Edits to a minibinder against a DUF2490 domain-containing protein

The target is a DUF2490 domain-containing protein from Bacteroidota: MRNILILSLLFTIVNSFAQTNPIPNWDNQLYIGNKITAGKNDWKFSGELQVRLKNSTKSLNYYFIEGVVSYLISKDWEIVPDFRFSIKPDKTEFRPGFGIVYKTMKNNFQFVNQLKWQTDFDTEGNSENAMRYAIFFNYMIHKKYIPNFVAGALYRWSDNDNFLQFVRFGPGLAFVFDVKHVLNINYLLSVKNYDGDWAWAGIPAIQLVININKDYKYAPAKYFNF

The starting binder: GIDLDALSEDERRDLRYRAQYEAFELLFAEEFNDERMKENLQIMIDVADKEGELDDLEDNMFKLYFWEKDEYSPETKELFAEFRRRKNR

The predicted pose of the binder on its target:
Amino acid sequence: MRNILILSLLFTIVNSFAQTNPIPNWDNQLYIGNKITAGKNDWKFSGELQVRLKNSTKSLNYYFIEGVVSYLISKDWEIVPDFRFSIKPDKTEFRPGFGIVYKTMKNNFQFVNQLKWQTDFDTEGNSENAMRYAIFFNYMIHKKYIPNFVAGALYRWSDNDNFLQFVRFGPGLAFVFDVKHVLNINYLLSVKNYDGDWAWAGIPAIQLVININKDYKYAPAKYFNF
Amino acid sequence: GIDLDALSEDERRDLRYRAQYEAFELLFAEEFNDERMKENLQIMIDVADKEGELDDLEDNMFKLYFWEKDEYSPETKELFAEFRRRKNR
């Protein structure tokens, strides 16, 4: 009971502050995605289409198609190669990546850790490496309603530059309609580095997940890519 | 019920996975079917026990019990206790 009250107060304080004292260099964005997942035994495959809006949701930032393969090593560990194609107004980006996932569940709490390496190539010939670390927390209190929290950071590097590019975090709620259909909604705070100047964004992130089957030897980690 | 010795190892795993899938489907049905849940739990436990894979069931058995424990008959609750007993052998 006390912990629920504390979380409610923190959420209320954050919302009140955002409404009355806007942070300079702020944007309201929107992520909308649809992910389809299928697999069997040791293997899970996912495909996602996601659209991202910027400038108070008035303009397209970019959209992407992402494919993810998960090899379920054990009940606790996965390795996760993936690939993302991003379409931006002025270029296309290709993002091969490779991740390791550690997951654990104690009572009704699930904790998921993801470490991922990626390289972004664009159609202008540029490339940049990045390392991403994300934590996903799922409170499995109910079969239909799963409160969750995500926090992640991306560190980018090239021949001459290394920097923390962004931090994103925020609470969410997954609505489980049945074994196949989940709607997840997060509100993310994003702080992104533009050459030492940090820009803030508030991002409702909405994702429909369609699970074709769940015939897995080990339950796959539950997380939503941001 | 089912003669597990008559099935191949792959057929037993498919049977277990389908029983598991149906068990979770039953949680979302408008009317809870305790008898069908009991049948599926029995298959899951017996197959996993035969294959030495009871540990692989732990998370799913916890969720199936935790989310719906108030709906289960005493007979069905006994299967969760039986699962625990077999794991601790």

All structures and binding changes here are computed predictions, not measurements.

Round 1. How does editing the binder from L to M at position 27, F to M at position 28 and E to W at position 53 change affinity?

Prediction: It probably falls sharply, so the starting design remains the parent. In the parent, L27's backbone hydrogen-bonds to target K143, F28 lies against target K143 and V176 through V179, and E53 forms a salt bridge with target K217. The variant cannot be placed reliably, and no single edit can be blamed.

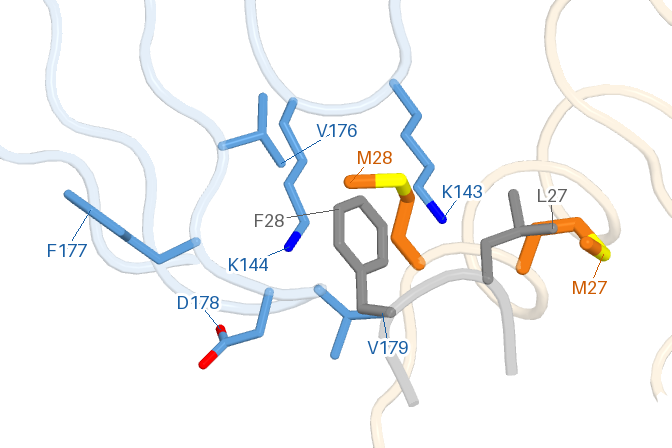
F to M at position 28 and L to M at position 27, with old side chains gray, new ones orange, and target residues including K143 and V176 through V179 blue. Dashes in these pictures mark polar contacts in a single prediction; only those that persist from model to model count as bonds in the text.

Round 2. Would K to L at position 63 count as affinity maturation?

Prediction: Yes, modelled affinity improves, and this becomes the parent. Leucine keeps lysine's contact with target M105 and also reaches M140, suggesting that these methionines prefer a nonpolar neighbor. Binder Y21 also gains contact with target K214.

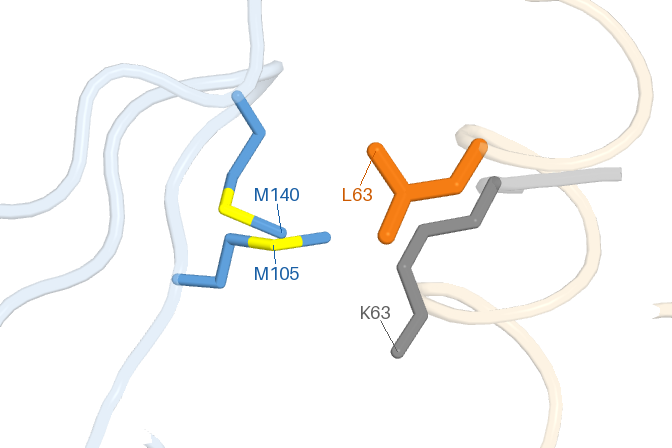
K to L at position 63, with target M105 and M140.

Round 3. Is E to M at position 25 likely to hurt the interaction?

Prediction: Yes, probably badly, and the parent stays. Binder E25 rests against target V179. Methionine might seem a natural partner for valine, but no dependable complex emerges, and that contact does not explain why.

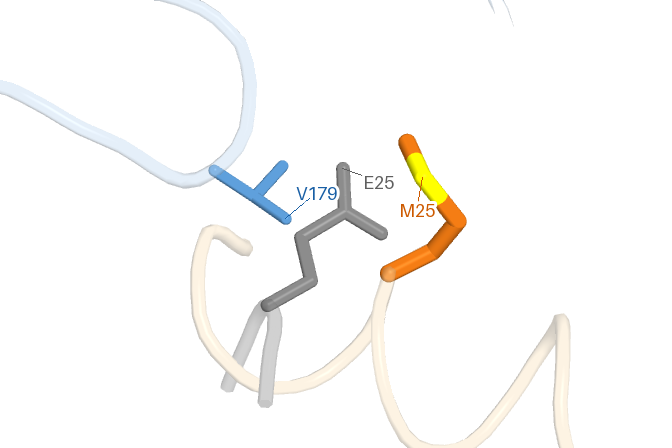
E to M at position 25, with target V179.

Round 4. Would Y to T at position 21, F to Y at position 28 and E to N at position 68 disrupt binding?

Prediction: No, computed binding strengthens, and all three are carried forward. T21 trades packing against target V179 and K214 for hydrogen bonds to D215 and the K214 backbone. Y28 keeps most of phenylalanine's packing and adds a hydrogen bond to the target's K143 backbone, while N68 gives up a salt bridge to K143. The new bonds may outweigh the losses, though no edit is tested alone.

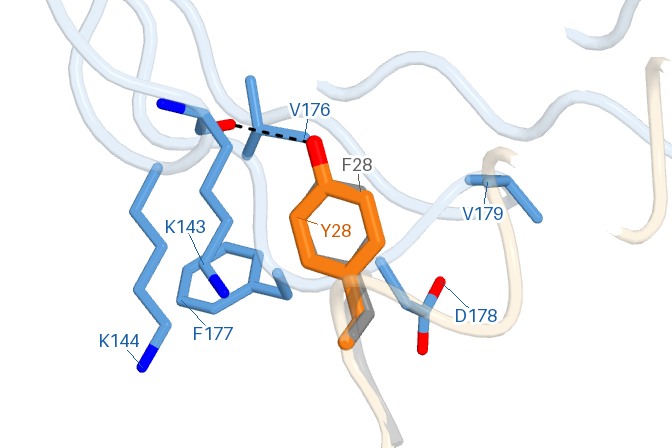
F to Y at position 28, with target K143 and V176 through V179.

Round 5. Assume W to D at position 67 is introduced. Is binding predicted to drop?

Prediction: Yes, steeply, so the edit is discarded. W67, on the binder's third helix, lies against target M140, H142 and K143 and hydrogen-bonds to the M140 backbone. Aspartate has neither the broad ring nor its hydrogen-bond donor, which may be why the variant finds no clear placement.

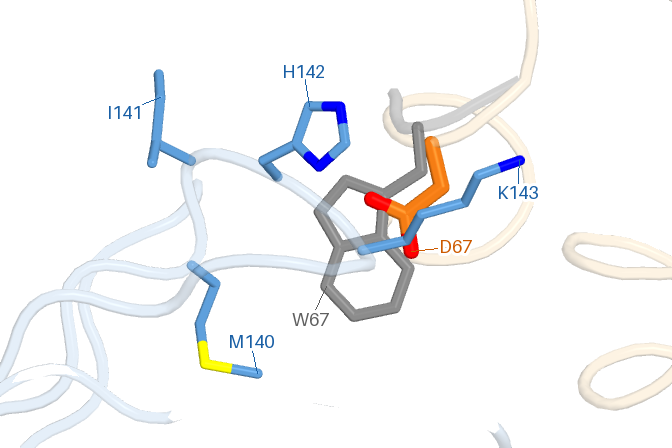
W to D at position 67, overlaid on the parent's pose, with target M140 through K143.

Round 6. How does D to Y at position 14 change affinity?

Prediction: It probably changes little, and the parent keeps D14. Aspartate only grazes target K40 and N41. Tyrosine settles against K40, but the added packing appears to be worth little.

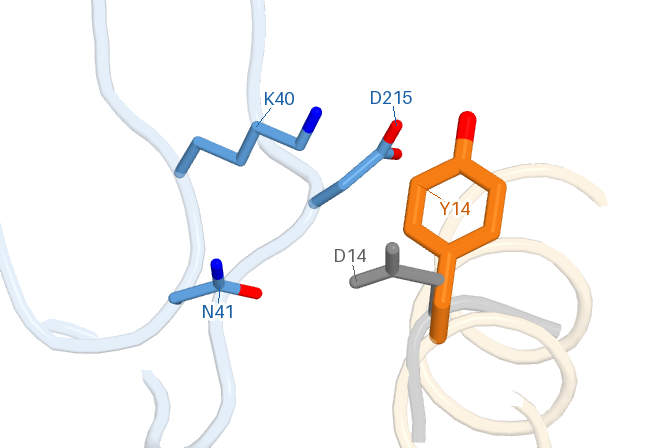
D to Y at position 14, with target K40, N41 and D215.

Round 7. Would W to P at position 67 mature affinity?

Prediction: No, modelled affinity erodes severely, and W67 stays. Proline still touches target M140, H142 and K143 and makes a backbone hydrogen bond with K143, but the bond to M140 is gone. Despite new contacts elsewhere, binder L63 leaves both target methionines and Y28 loses its hydrogen bond. Proline may distort the helix and shift the interface.

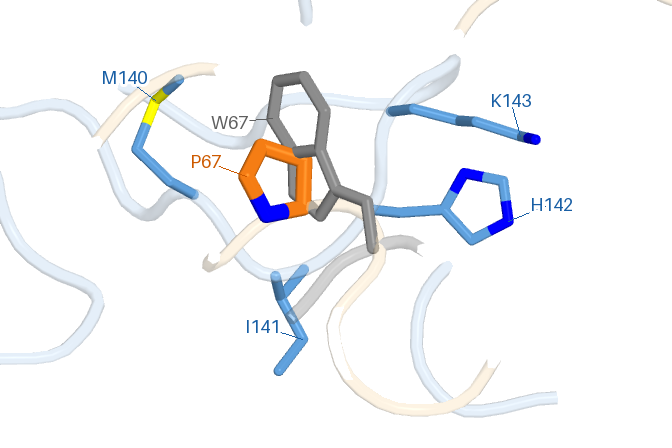
W to P at position 67, with target M140 through K143.

Round 8. Are Y to W at position 17, F to Y at position 24 and Y to I at position 28 likely to hurt the interaction?

Prediction: Yes, a large loss is expected, and none is kept. W17 adds contact with target Y218 and a hydrogen bond to the Y216 backbone, and position 24 still only skims target V179. I28 retains only target D178, and binder T21 loses its bond to target D215. The missing ring at 28 is a plausible cause, though it is not isolated.

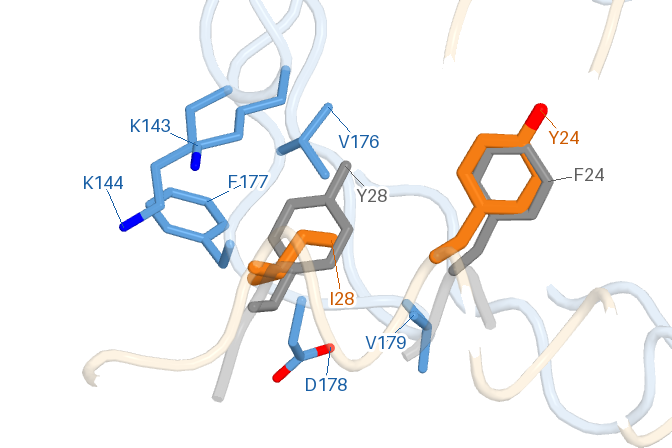
Y to I at position 28 and F to Y at position 24, with target K143 and V176 through V179.

Round 9. Would R to E at position 13, Y to N at position 28 and F to H at position 66 disrupt binding?

Prediction: Yes, computed binding suffers greatly, with no reliable arrangement, so the parent stands. Glutamate should relieve R13's repulsion from target K217. Any benefit may be overwhelmed by losing the Y28 ring or by altering F66, which sits against target N108 and I141.

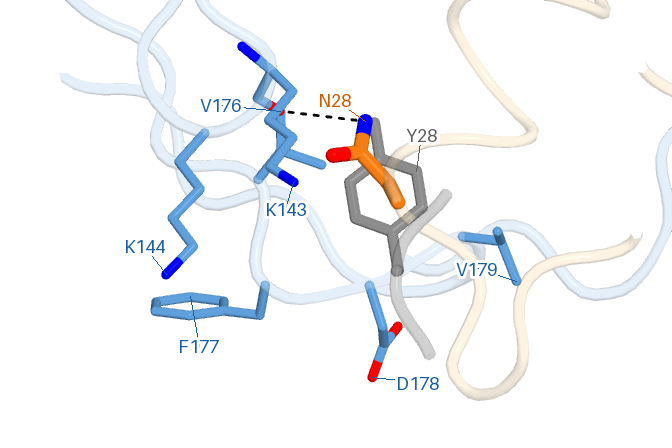
Y to N at position 28, with target K143 and V176 through V179.

Round 10. Assume D to Q at position 14 is introduced. Is binding predicted to drop?

Prediction: No, it is predicted to rise, and Q14 joins the parent. Where aspartate hardly reaches the target, the longer, neutral glutamine hydrogen-bonds to N41, a likely source of the gain. Binder T21 also adds packing against target K214.

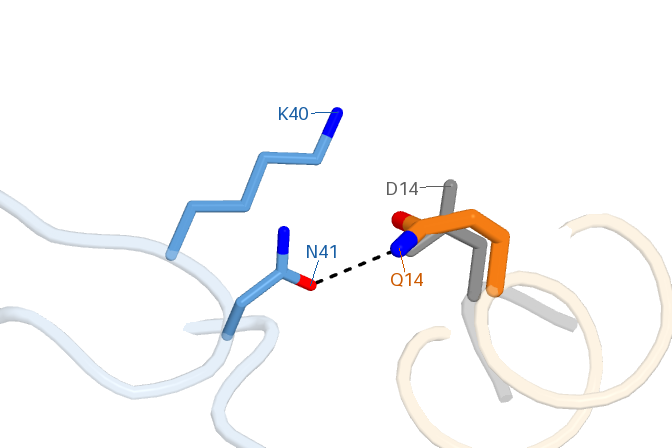
D to Q at position 14, with target K40 and N41.

Round 11. How does F to W at position 62 change affinity?

Prediction: It probably stays about level, and F62 remains. Phenylalanine contacts target M105, N107 and N108. Tryptophan keeps only N107 but hydrogen-bonds to its backbone, apparently an even trade.

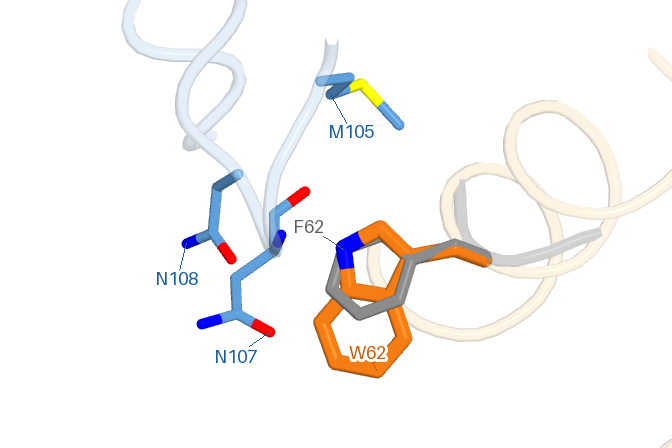
F to W at position 62, with target M105, N107 and N108.

Round 12. Would Y to E at position 17 be an affinity-maturing edit?

Prediction: No, expected affinity declines, and Y17 stays. Glutamate still touches target N41 and D215 through K217, even bonding to the K217 backbone, but binder Q14 loses its bond to N41. That loss, or a negative charge near target D215, may be responsible.

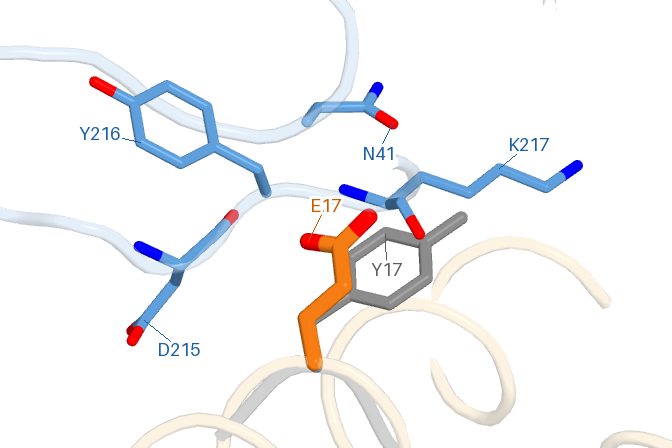
Y to E at position 17, with target N41 and D215 through K217.

Round 13. Is W to V at position 67 likely to hurt the interaction?

Prediction: Yes, probably severely, so the parent is unchanged. Valine reaches only target K143, giving up H142 and the packing and hydrogen bond at M140. Binder F66 also loses target I141, and T21 its packing against target K214. Being hydrophobic seems insufficient here.

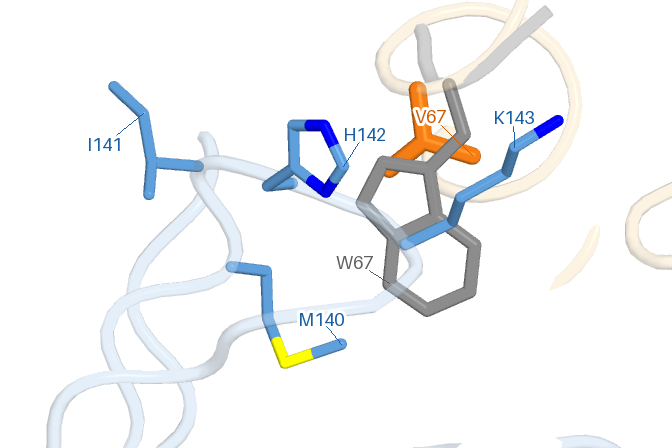
W to V at position 67, with target M140 through K143.

Round 14. Would F to H at position 62 disrupt binding?

Prediction: No, modelled binding looks undisturbed, though the edit is not adopted. Histidine lies against target M105 and N107 and hydrogen-bonds to N108 and the N107 backbone. This partly polar patch seems to accept various rings.

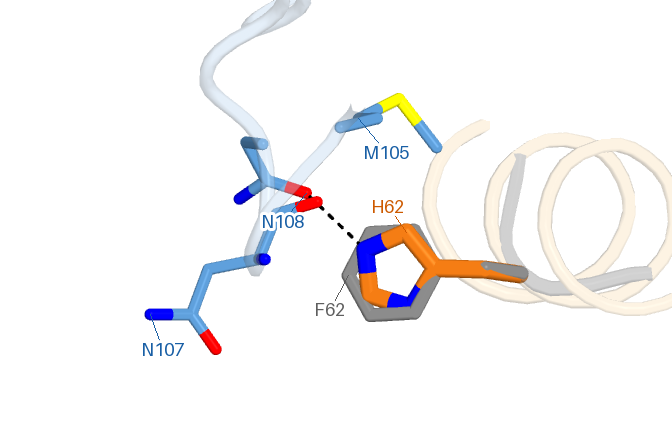
F to H at position 62, with target M105, N107 and N108.

Round 15. Assume Y to E at position 17, D to Y at position 55 and L to Y at position 63 are introduced. Is binding predicted to drop?

Prediction: Yes, heavily, with no trustworthy complex, and the parent stays. E17 is already unfavorable alone. D55 only brushes target K75, while tyrosine at 63 might crowd target M105 and M140, but their shares cannot be separated.

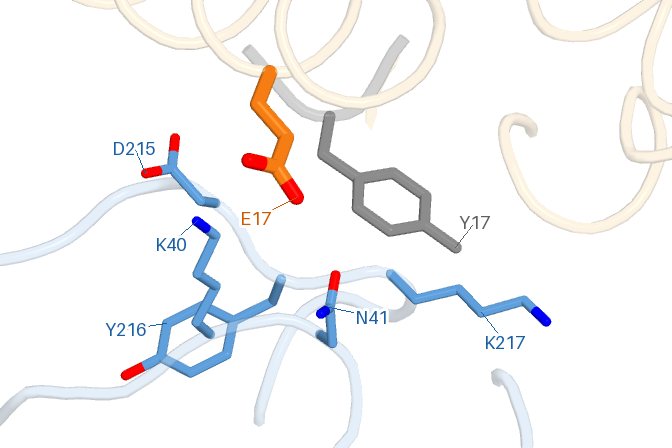
Y to E at position 17, with target K40, N41 and D215 through K217.

Round 16. How does E to Q at position 53 change affinity?

Prediction: It is probably much the same, and E53 is retained. The salt bridge to target K217 disappears, but binder R13 also no longer sits close to that lysine's like charge. The effects may cancel.

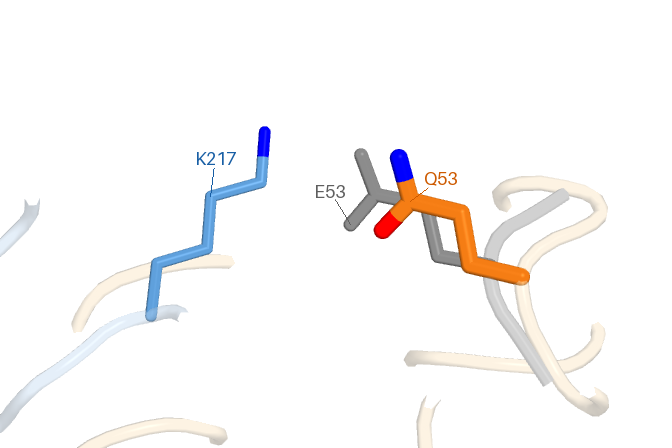
E to Q at position 53, with target K217.

Round 17. Would F to L at position 66 mature affinity?

Prediction: No, computed affinity stays roughly flat, and F66 remains. Leucine exchanges packing against target N108 and I141 for glancing contact with N108 and M140, suggesting that this ring contributes little.

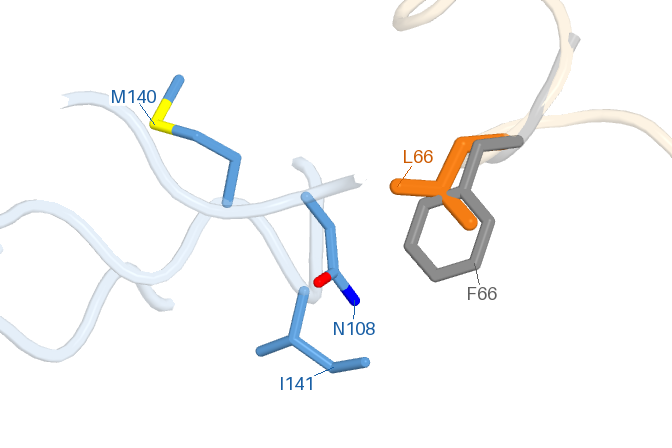
F to L at position 66, with target N108, M140 and I141.

Round 18. Are Y to N at position 28, D to Y at position 56 and D to Y at position 59 likely to hurt the interaction?

Prediction: Yes, probably greatly, and none is kept. In the parent, D56 touches target Y218 and D59 touches target M105. The variant has no convincing fit, which could reflect added bulk at those sites, the lost Y28 ring, or both.

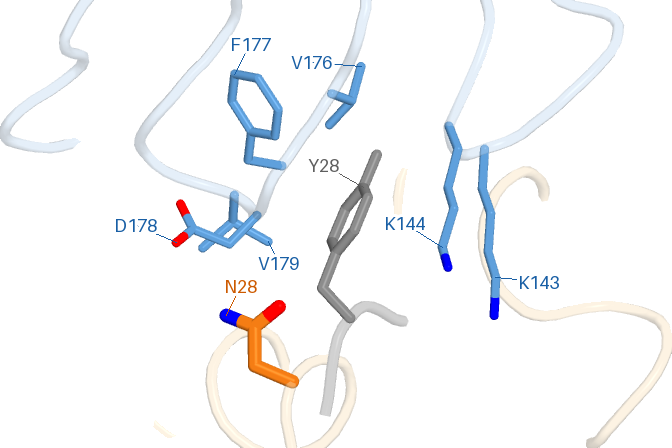
Y to N at position 28, with target K143 and V176 through V179.

The best design carries Q14, T21, Y28, L63 and N68 and is predicted to bind far better than the start: GIDLDALSEDERRQLRYRAQTEAFELLYAEEFNDERMKENLQIMIDVADKEGELDDLEDNMFLLYFWNKDEYSPETKELFAEFRRRKNR

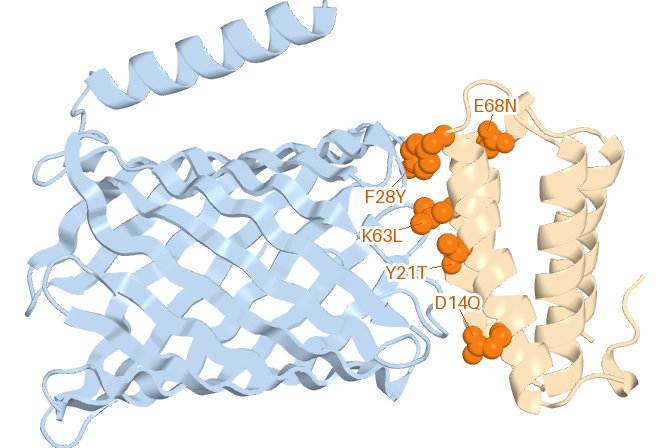
The final complex, with the target pale blue, the binder pale orange, and side chains that differ from the start as orange spheres.

On the binder's third helix, the predictions favor tryptophan at 67, covering target M140, H142 and K143 and bonding to the M140 backbone, supported by leucine at 63 against target M105 and M140. Position 62 accepts the other rings tried, 66 accepts leucine, and 53 can do without its charge.

On the first helix, they favor an aromatic residue at 28 against target K143 and the V176 to V179 stretch, although every edit there comes with others. They also favor tyrosine at 17 along target D215 through K217, glutamine at 14 bonding to target N41, glutamate at 25 and, as part of a combined edit, threonine at 21 bonding to target K214 and D215. They argue against small residues or proline at 67, glutamate at 17, methionine at 25 and, less certainly, nonaromatic residues at 28.